Researcher: The target is an FHA domain-containing protein from the fungal family Psathyrellaceae, possibly just one domain of it. The site is made mostly of loops, and the starting design is a 63-residue minibinder that lays two helices against them.

Target sequence: MPTLFINLSPAKDSFAFTPKHLNLSNGPIILGSADQTGTQGEPSRESLPHNGWFGPLPTPPPSKKSSNPVEEIYPLSLSAMHAKIWMQGGKVFISDMGAAFKTFVNGACVTNEMELRSGDLLALGSKIPRNRNTPAHITDDQLKPLVAVITIS

Starting binder: GEEEEELTEEDRELEAAQMREFYRLYRRFKGKVSLKEFMAWFKSIQKQYLKFMRAVRRAQAAQ

The two are predicted to dock like this:
Amino acid sequence: MPTLFINLSPAKDSFAFTPKHLNLSNGPIILGSADQTGTQGEPSRESLPHNGWFGPLPTPPPSKKSSNPVEEIYPLSLSAMHAKIWMQGGKVFISDMGAAFKTFVNGACVTNEMELRSGDLLALGSKIPRNRNTPAHITDDQLKPLVAVITIS
Amino acid sequence: GEEEEELTEEDRELEAAQMREFYRLYRRFKGKVSLKEFMAWFKSIQKQYLKFMRAVRRAQAAQ
């Protein structure tokens, strides 16, 4: 099997996301927080199955009788430009792009480049503990890191 | 108290990265919290995270 694709599937206690199926043969892919609306001339970063943008939390369609907009929930520890993945020499590598809550592979903090292998647990960010200062509107989902089970094919 | 360790270069870089994210995150709350309340919260998690990352660095250096 060529090592051209990487699959990211949500781990059990991850911030929820639809699995990703990323093609690395066309160059590096950035993993980060989605932005469904562009700002100040920047294109939107919509989450799609073939790109590295995550969030918001998948929501059901609005109720036909509801006037309340569904609030978009994003993982707070996921940076806009969090990590970069690429293929080199038939292997897959990851590096952290200066993310505020770091990148971990099987619990080890990524400080330089690190090889990814099938079965690895990739955490983009860290669990943020709830404390007395946590605003009342912060949900438990927002405090979760994004954790993916890696499959390389 | 003067018992806290001095900030390392790594600690300062981590704080800077977190402050760059501060305003992006604040905008997503769209005024549901005051800036003062959000700042207090963000500073509290930043302190906890610095301690966490110091422990992570020590553990990885011992490997």

Modeller: All the structures and binding effects here come from prediction, and none is an experimental result. Each mutant of the binder is compared with the baseline, meaning the best design so far.

Researcher: What happens with glutamate 21 to aspartate, arginine 24 to glutamine and glutamate 37 to methionine?

Modeller: Predicted binding is reduced. In helix 1, Asp21 hydrogen-bonds to target Ser79 but gives up glutamate's packing there and on Ala100. The shorter Gln24 loses arginine's hydrogen bond to the target's Leu78 backbone, so lost reach may be the cost. Position 37, in helix 2, contributes little either way.

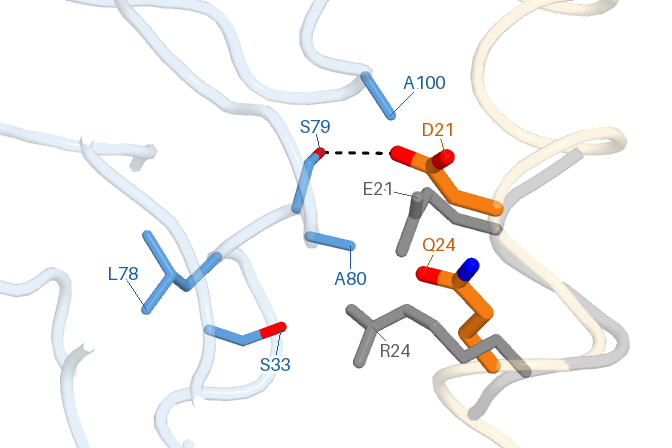
Glutamate 21 to aspartate and arginine 24 to glutamine near target Leu78, Ser79 and Ala80, with old side chains gray, new ones orange and target residues blue. The close-ups each come from a single predicted structure, whose polar contacts are dashed; the description keeps to bonds found in a majority of the models.

Researcher: And glutamine 18 to leucine with alanine 55 to leucine?

Modeller: This improves predicted binding and becomes the baseline. Gln18 hydrogen-bonds to the backbone of target Ala100, whereas Leu18 rests against both Ala100 and Phe101, a greasy patch that plausibly suits it. Position 55 has no lasting target contact, though its share can't be separated.

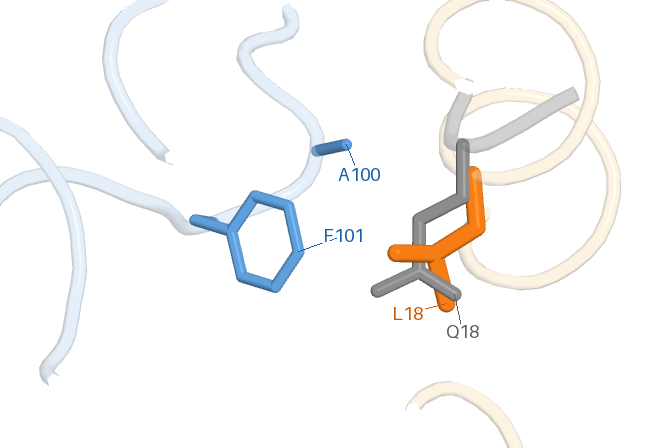
Glutamine 18 to leucine beside target Ala100 and Phe101.

Researcher: How about arginine 28 to histidine, tryptophan 41 to leucine and tyrosine 49 to aspartate?

Modeller: Predicted binding is greatly reduced, and the mutant can't be placed reliably. In the baseline, Arg28 leans on target Tyr74, and Tyr49 hydrogen-bonds to target Phe101 and Ser126. Trp41 spreads across the target's Leu76, Asn133, Thr134, Pro135 and Ile138. Shrinking all three probably removes too much contact surface.

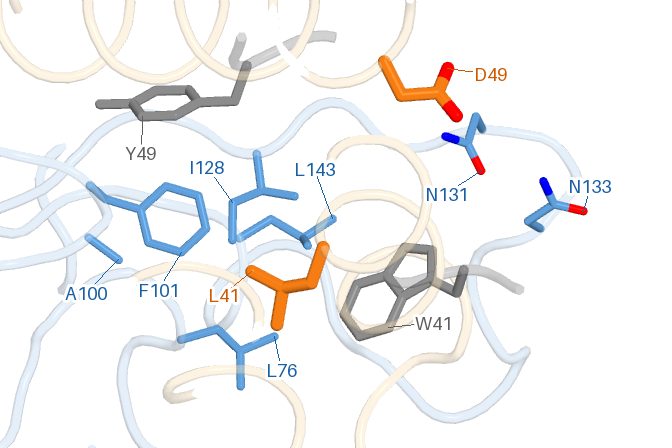
Tryptophan 41 to leucine and tyrosine 49 to aspartate, overlaid on the baseline pose near target Leu76, Phe101 and Asn133.

Researcher: What about glutamate 21 to methionine and phenylalanine 29 to tryptophan?

Modeller: The pair reduces predicted binding. Met21 reaches target Phe101, but its side chain can't keep glutamate's hydrogen bond to Ser79. Trp29, in helix 1, meets the same target residues as phenylalanine, Leu76, His137 and Ile138, so its bulk finds no new partner. The binder's Trp41 also loses its hydrogen bond to target Thr134.

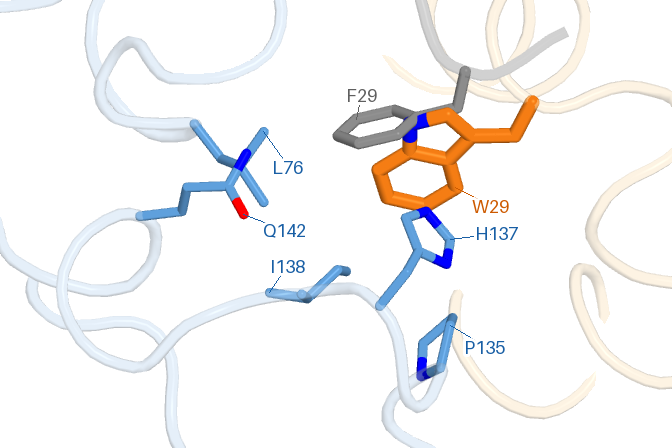
Phenylalanine 29 to tryptophan near target Leu76, His137 and Ile138.

Researcher: Take glutamate 15 to leucine and tyrosine 49 to glutamine.

Modeller: Predicted binding is improved, and both mutations are carried forward. Gln49 gives up tyrosine's hydrogen bonds to target Phe101 and Ser126, forms one to the Ala100 backbone, and still packs against Phe101. A slim amide may fit this loop better than a ring. Position 15 stays clear of the target, but leucine could help indirectly by favoring the helix.

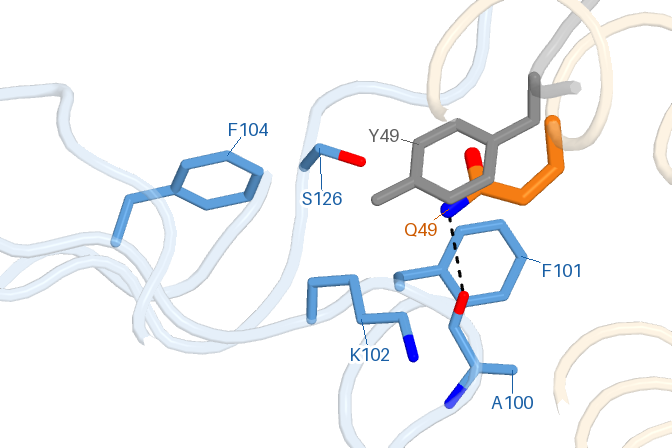
Tyrosine 49 to glutamine beside target Ala100, Phe101 and Ser126.

Researcher: What do leucine 18 to lysine and glutamate 21 to aspartate do?

Modeller: They leave predicted binding much reduced. Lys18 keeps target Ala100 but loses Phe101, while Asp21 retains glutamate's contacts with target Ser79. That points toward the charge introduced beside a nonpolar patch, although aspartate, a poor helix former, may share the blame.

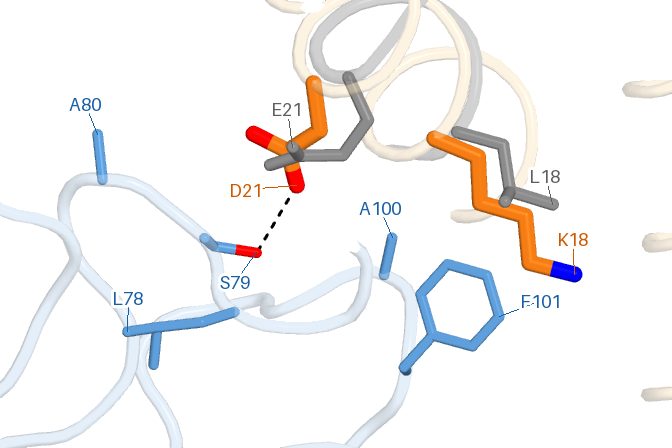
Leucine 18 to lysine and glutamate 21 to aspartate near target Ser79, Ala100 and Phe101.

Researcher: Suppose we have leucine 14 to glutamate, glutamate 21 to threonine and tryptophan 41 to lysine.

Modeller: Predicted binding is sharply reduced, with no dependable pose. The baseline uses Leu14 against target Ala100, Glu21 at target Ser79 and Trp41 over the target's Pro135 loop. Charges now replace two hydrophobic side chains, which probably suits neither surface.

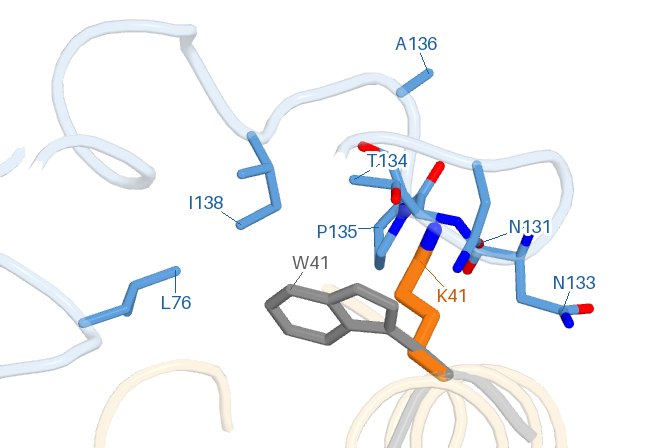
Tryptophan 41 to lysine, overlaid on the baseline pose near target Leu76, Thr134 and Pro135.

Researcher: And arginine 24 to methionine, glutamine 48 to methionine and methionine 53 to alanine?

Modeller: A large reduction in predicted binding follows. Met24 loses arginine's hold on target Leu78 and Ser79. In helix 2, Met48 stays against target Pro129 without glutamine's hydrogen bond to Asn131, and Ala53 falls short of target Lys102. With losses along both helices, no single cause stands out.

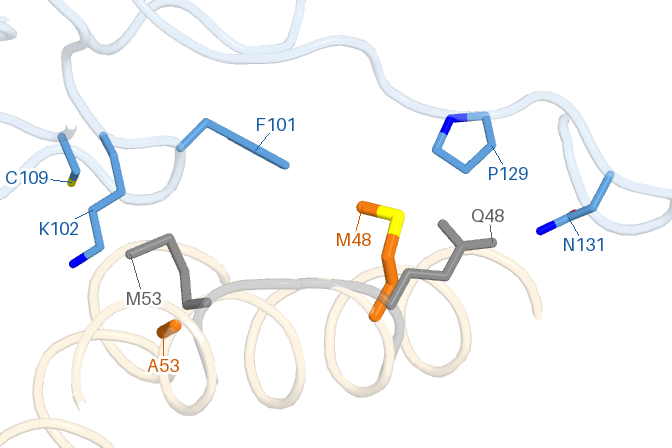
Glutamine 48 to methionine and methionine 53 to alanine near target Lys102, Pro129 and Asn131.

Researcher: How does methionine 19 to glutamate fare with glutamine 48 to histidine?

Modeller: Predicted binding is essentially unchanged, so the baseline stays. Position 19 doesn't engage the target in either form. His48 still packs against target Pro129 but drops the hydrogen bond to Asn131, which suggests that bond is dispensable.

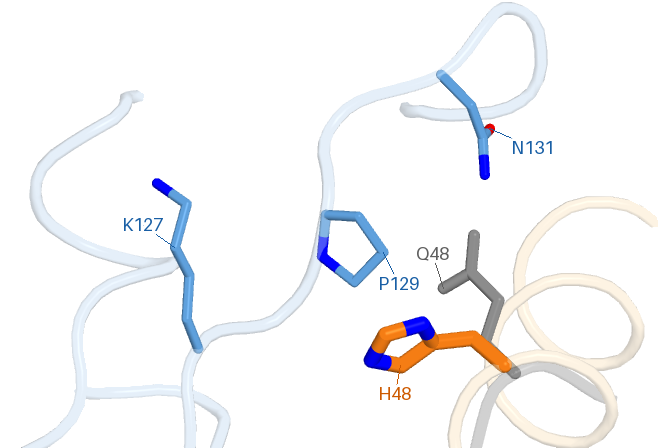
Glutamine 48 to histidine beside target Pro129 and Asn131.

Researcher: Now alanine 17 to glutamine, tyrosine 26 to glutamine and serine 44 to glycine?

Modeller: Together they improve predicted binding and form the new baseline. Where alanine meets only target Ala100, Gln17 also reaches Gly98 and hydrogen-bonds to Lys102, a plausible source of the gain. Position 26 remains off the interface. Gly44 gives up serine's hydrogen bond to target Asn131, while the binder's nearby Ala40 settles against target Asn133.

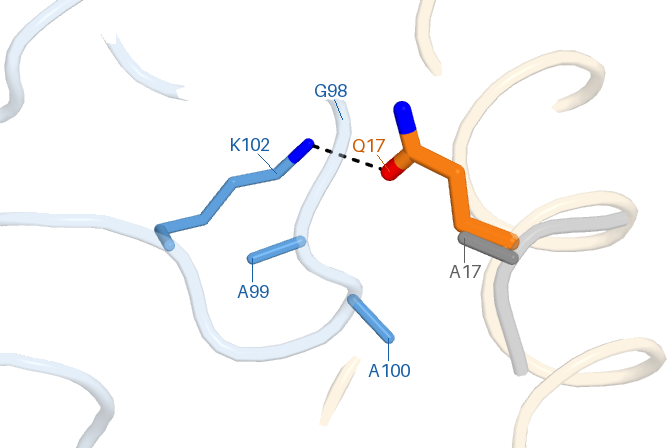
Alanine 17 to glutamine near target Gly98, Ala100 and Lys102.

Researcher: What comes of tryptophan 41 to methionine and isoleucine 45 to phenylalanine?

Modeller: Predicted binding is heavily reduced, and the pose becomes uncertain. Methionine is hydrophobic, but lacks the broad ring of Trp41 and the NH that can bond to target Thr134. Ile45 packs against target Phe101 and Ile128, where phenylalanine may be too bulky. Either mutation could be responsible.

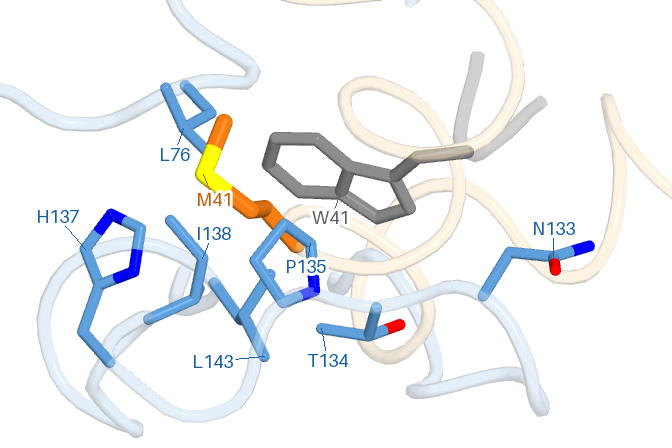
Tryptophan 41 to methionine, overlaid on the baseline pose near target Leu76, Thr134 and Pro135.

Researcher: Consider glutamate 21 to glutamine and arginine 28 to glutamate.

Modeller: Here predicted binding is strongly reduced. Gln21 keeps the hydrogen bond to target Ser79 and adds bonds to the Leu76 and Leu78 backbone, but the binder's Arg24 loses its own to Leu78. Glu28 still lies against target Tyr74. The contacts don't explain so large a drop, though both mutations alter charge.

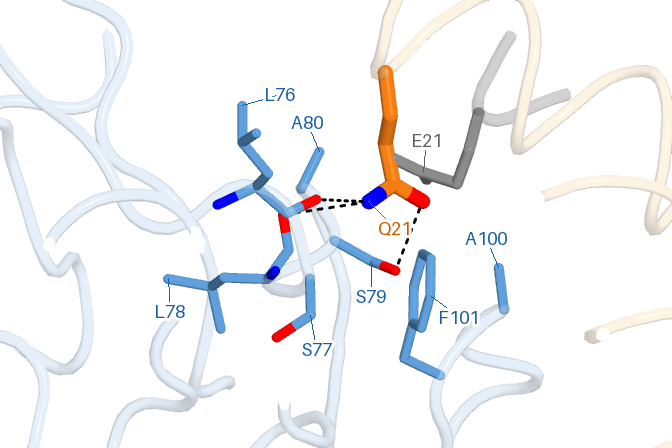
Glutamate 21 to glutamine near target Leu76, Leu78 and Ser79.

Researcher: What if glutamate 21, arginine 27 and valine 56 all go to alanine?

Modeller: Predicted binding is reduced by a wide margin, and no trustworthy pose emerges. In the baseline, Arg27 has no lasting target contact and Val56 only grazes target Phe104 and Cys109. The likeliest cost is at position 21, where alanine can't hydrogen-bond to target Ser79.

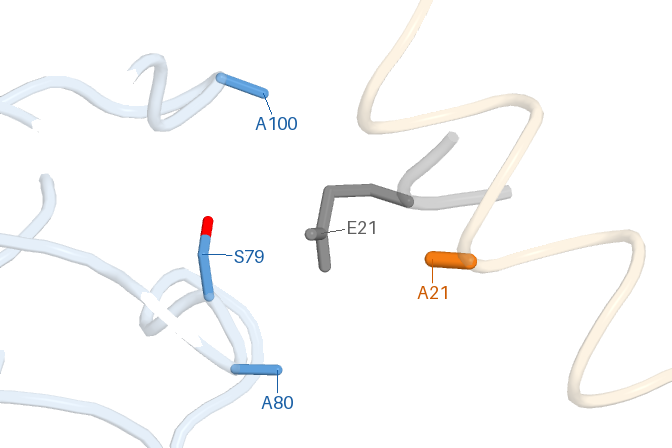
Glutamate 21 to alanine, overlaid on the baseline pose near target Ser79, Ala80 and Ala100.

Researcher: And isoleucine 45 to alanine with glutamine 49 to methionine?

Modeller: This mutant's predicted binding is greatly reduced. Ala45 touches target Pro129 in place of Phe101 and Ile128, probably leaving a hydrophobic gap. Met49 lies along target Phe101, Lys102 and Ser126, but loses glutamine's hydrogen bond to the Ala100 backbone.

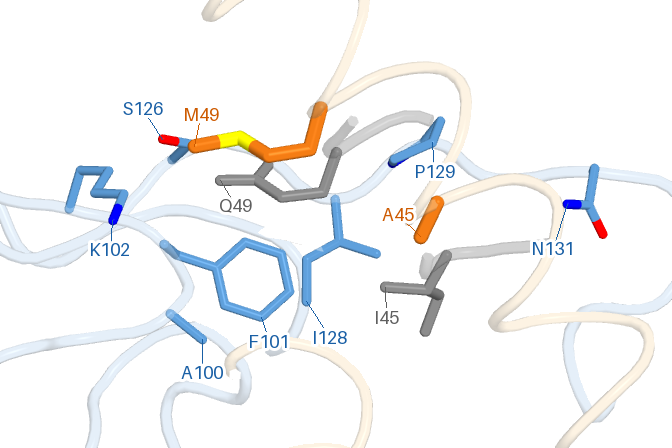
Isoleucine 45 to alanine and glutamine 49 to methionine near target Ala100, Phe101 and Ile128.

Researcher: How about arginine 20 to tyrosine, phenylalanine 29 to tryptophan and glycine 44 to glutamine?

Modeller: The reduction in predicted binding is large, with no reliable placement. In the baseline, Phe29 fits against target Leu76 and Ile138, while Arg20 and Gly44 just brush target Gly98 and Asn131 respectively. Crowding by the new side chains is plausible, but only an inference.

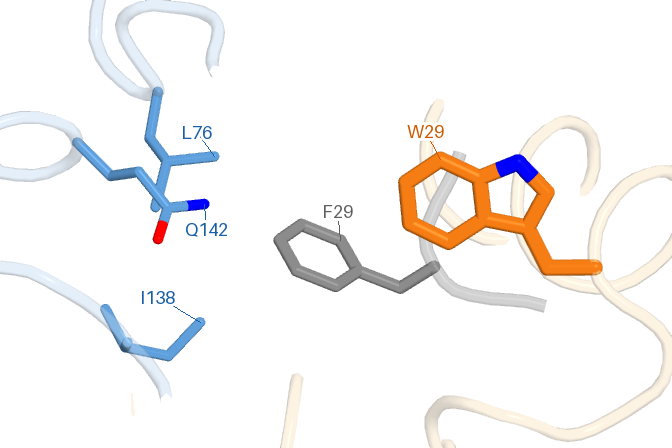
Phenylalanine 29 to tryptophan, overlaid on the baseline pose near target Leu76, Ile138 and Gln142.

Researcher: What about isoleucine 45 to valine, with glutamine 49 back to tyrosine?

Modeller: Predicted binding is reduced. Val45 keeps isoleucine's target partners, Phe101 and Ile128. Tyr49 recovers its hydrogen bonds to target Phe101 and Ser126 at the expense of the one to Ala100. Meanwhile the binder's Leu14 leaves target Ala100 and its Glu21 leaves target Ser79, hinting that the ring disturbs the seating of helix 1.

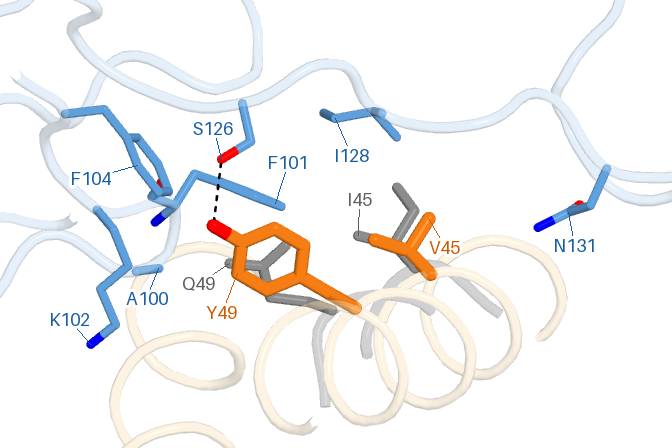
Isoleucine 45 to valine and glutamine 49 to tyrosine near target Phe101, Ser126 and Ile128.

Researcher: And leucine 14 to alanine with alanine 40 to glycine?

Modeller: These reduce predicted binding markedly. Ala14 no longer reaches target Ala100, and Gly40 scarcely meets target Asn133. Both remove nonpolar packing, and another glycine may also loosen helix 2.

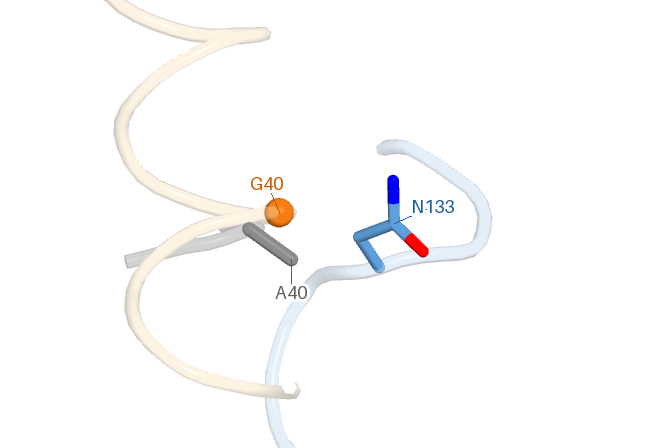
Alanine 40 to glycine beside target Asn133.

Researcher: What happens with glutamine 17 back to alanine and lysine 51 to arginine?

Modeller: Predicted binding is reduced. Ala17 keeps target Ala100 but loses Gly98 and the hydrogen bond to Lys102. Position 51 stays off the target with either side chain, so the result supports a role for Gln17 without isolating it.

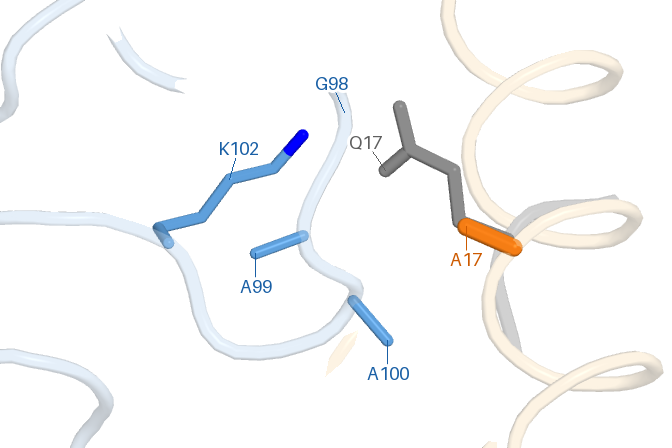
Glutamine 17 to alanine near target Gly98, Ala100 and Lys102.

Researcher: Which design is best overall?

Modeller: The current baseline, which carries Leu15, Gln17, Leu18, Gln26, Gly44, Gln49 and Leu55. Its predicted binding is greatly improved over the start, and its modelled interface is confident.

Final binder: GEEEEELTEEDRELLAQLMREFYRLQRRFKGKVSLKEFMAWFKGIQKQQLKFMRLVRRAQAAQ

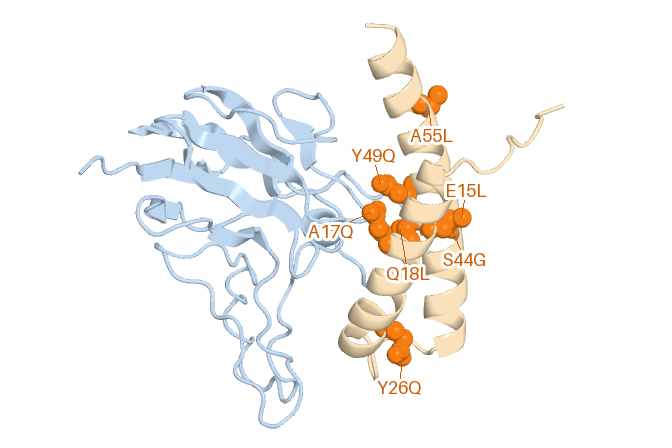
The final complex, with the target pale blue, the binder pale orange and side chains that differ from the start as orange spheres.

Researcher: So what does this target want from a binder?

Modeller: The predictions favor surrounding the target's Ala100 and Phe101 with medium-sized hydrophobic side chains, namely the binder's Leu14, Leu18 and Ile45. Beside them, they favor glutamines at 17 and 49, hydrogen-bonding to target Lys102 and the Ala100 backbone. The surface from target Leu76 to Pro135 and Ile138 suits the aromatic rings of Trp41 and Phe29, while target Ser79 and Leu78 suit the long, charged Glu21 and Arg24. In helix 2, the binder's Phe52, Met53 and Gln60 extend the interface to target Phe104, Lys102 and Cys109.

Since mutations always come in groups, each preference is an inference. Still, the predictions argue against replacing Trp41, Glu21, Arg24 or Arg28, putting charge at 14 or 18, enlarging Phe29, or resizing Ile45. They also caution against simply adding hydrogen bonds, since a side chain can gain them while the mutant's predicted binding falls.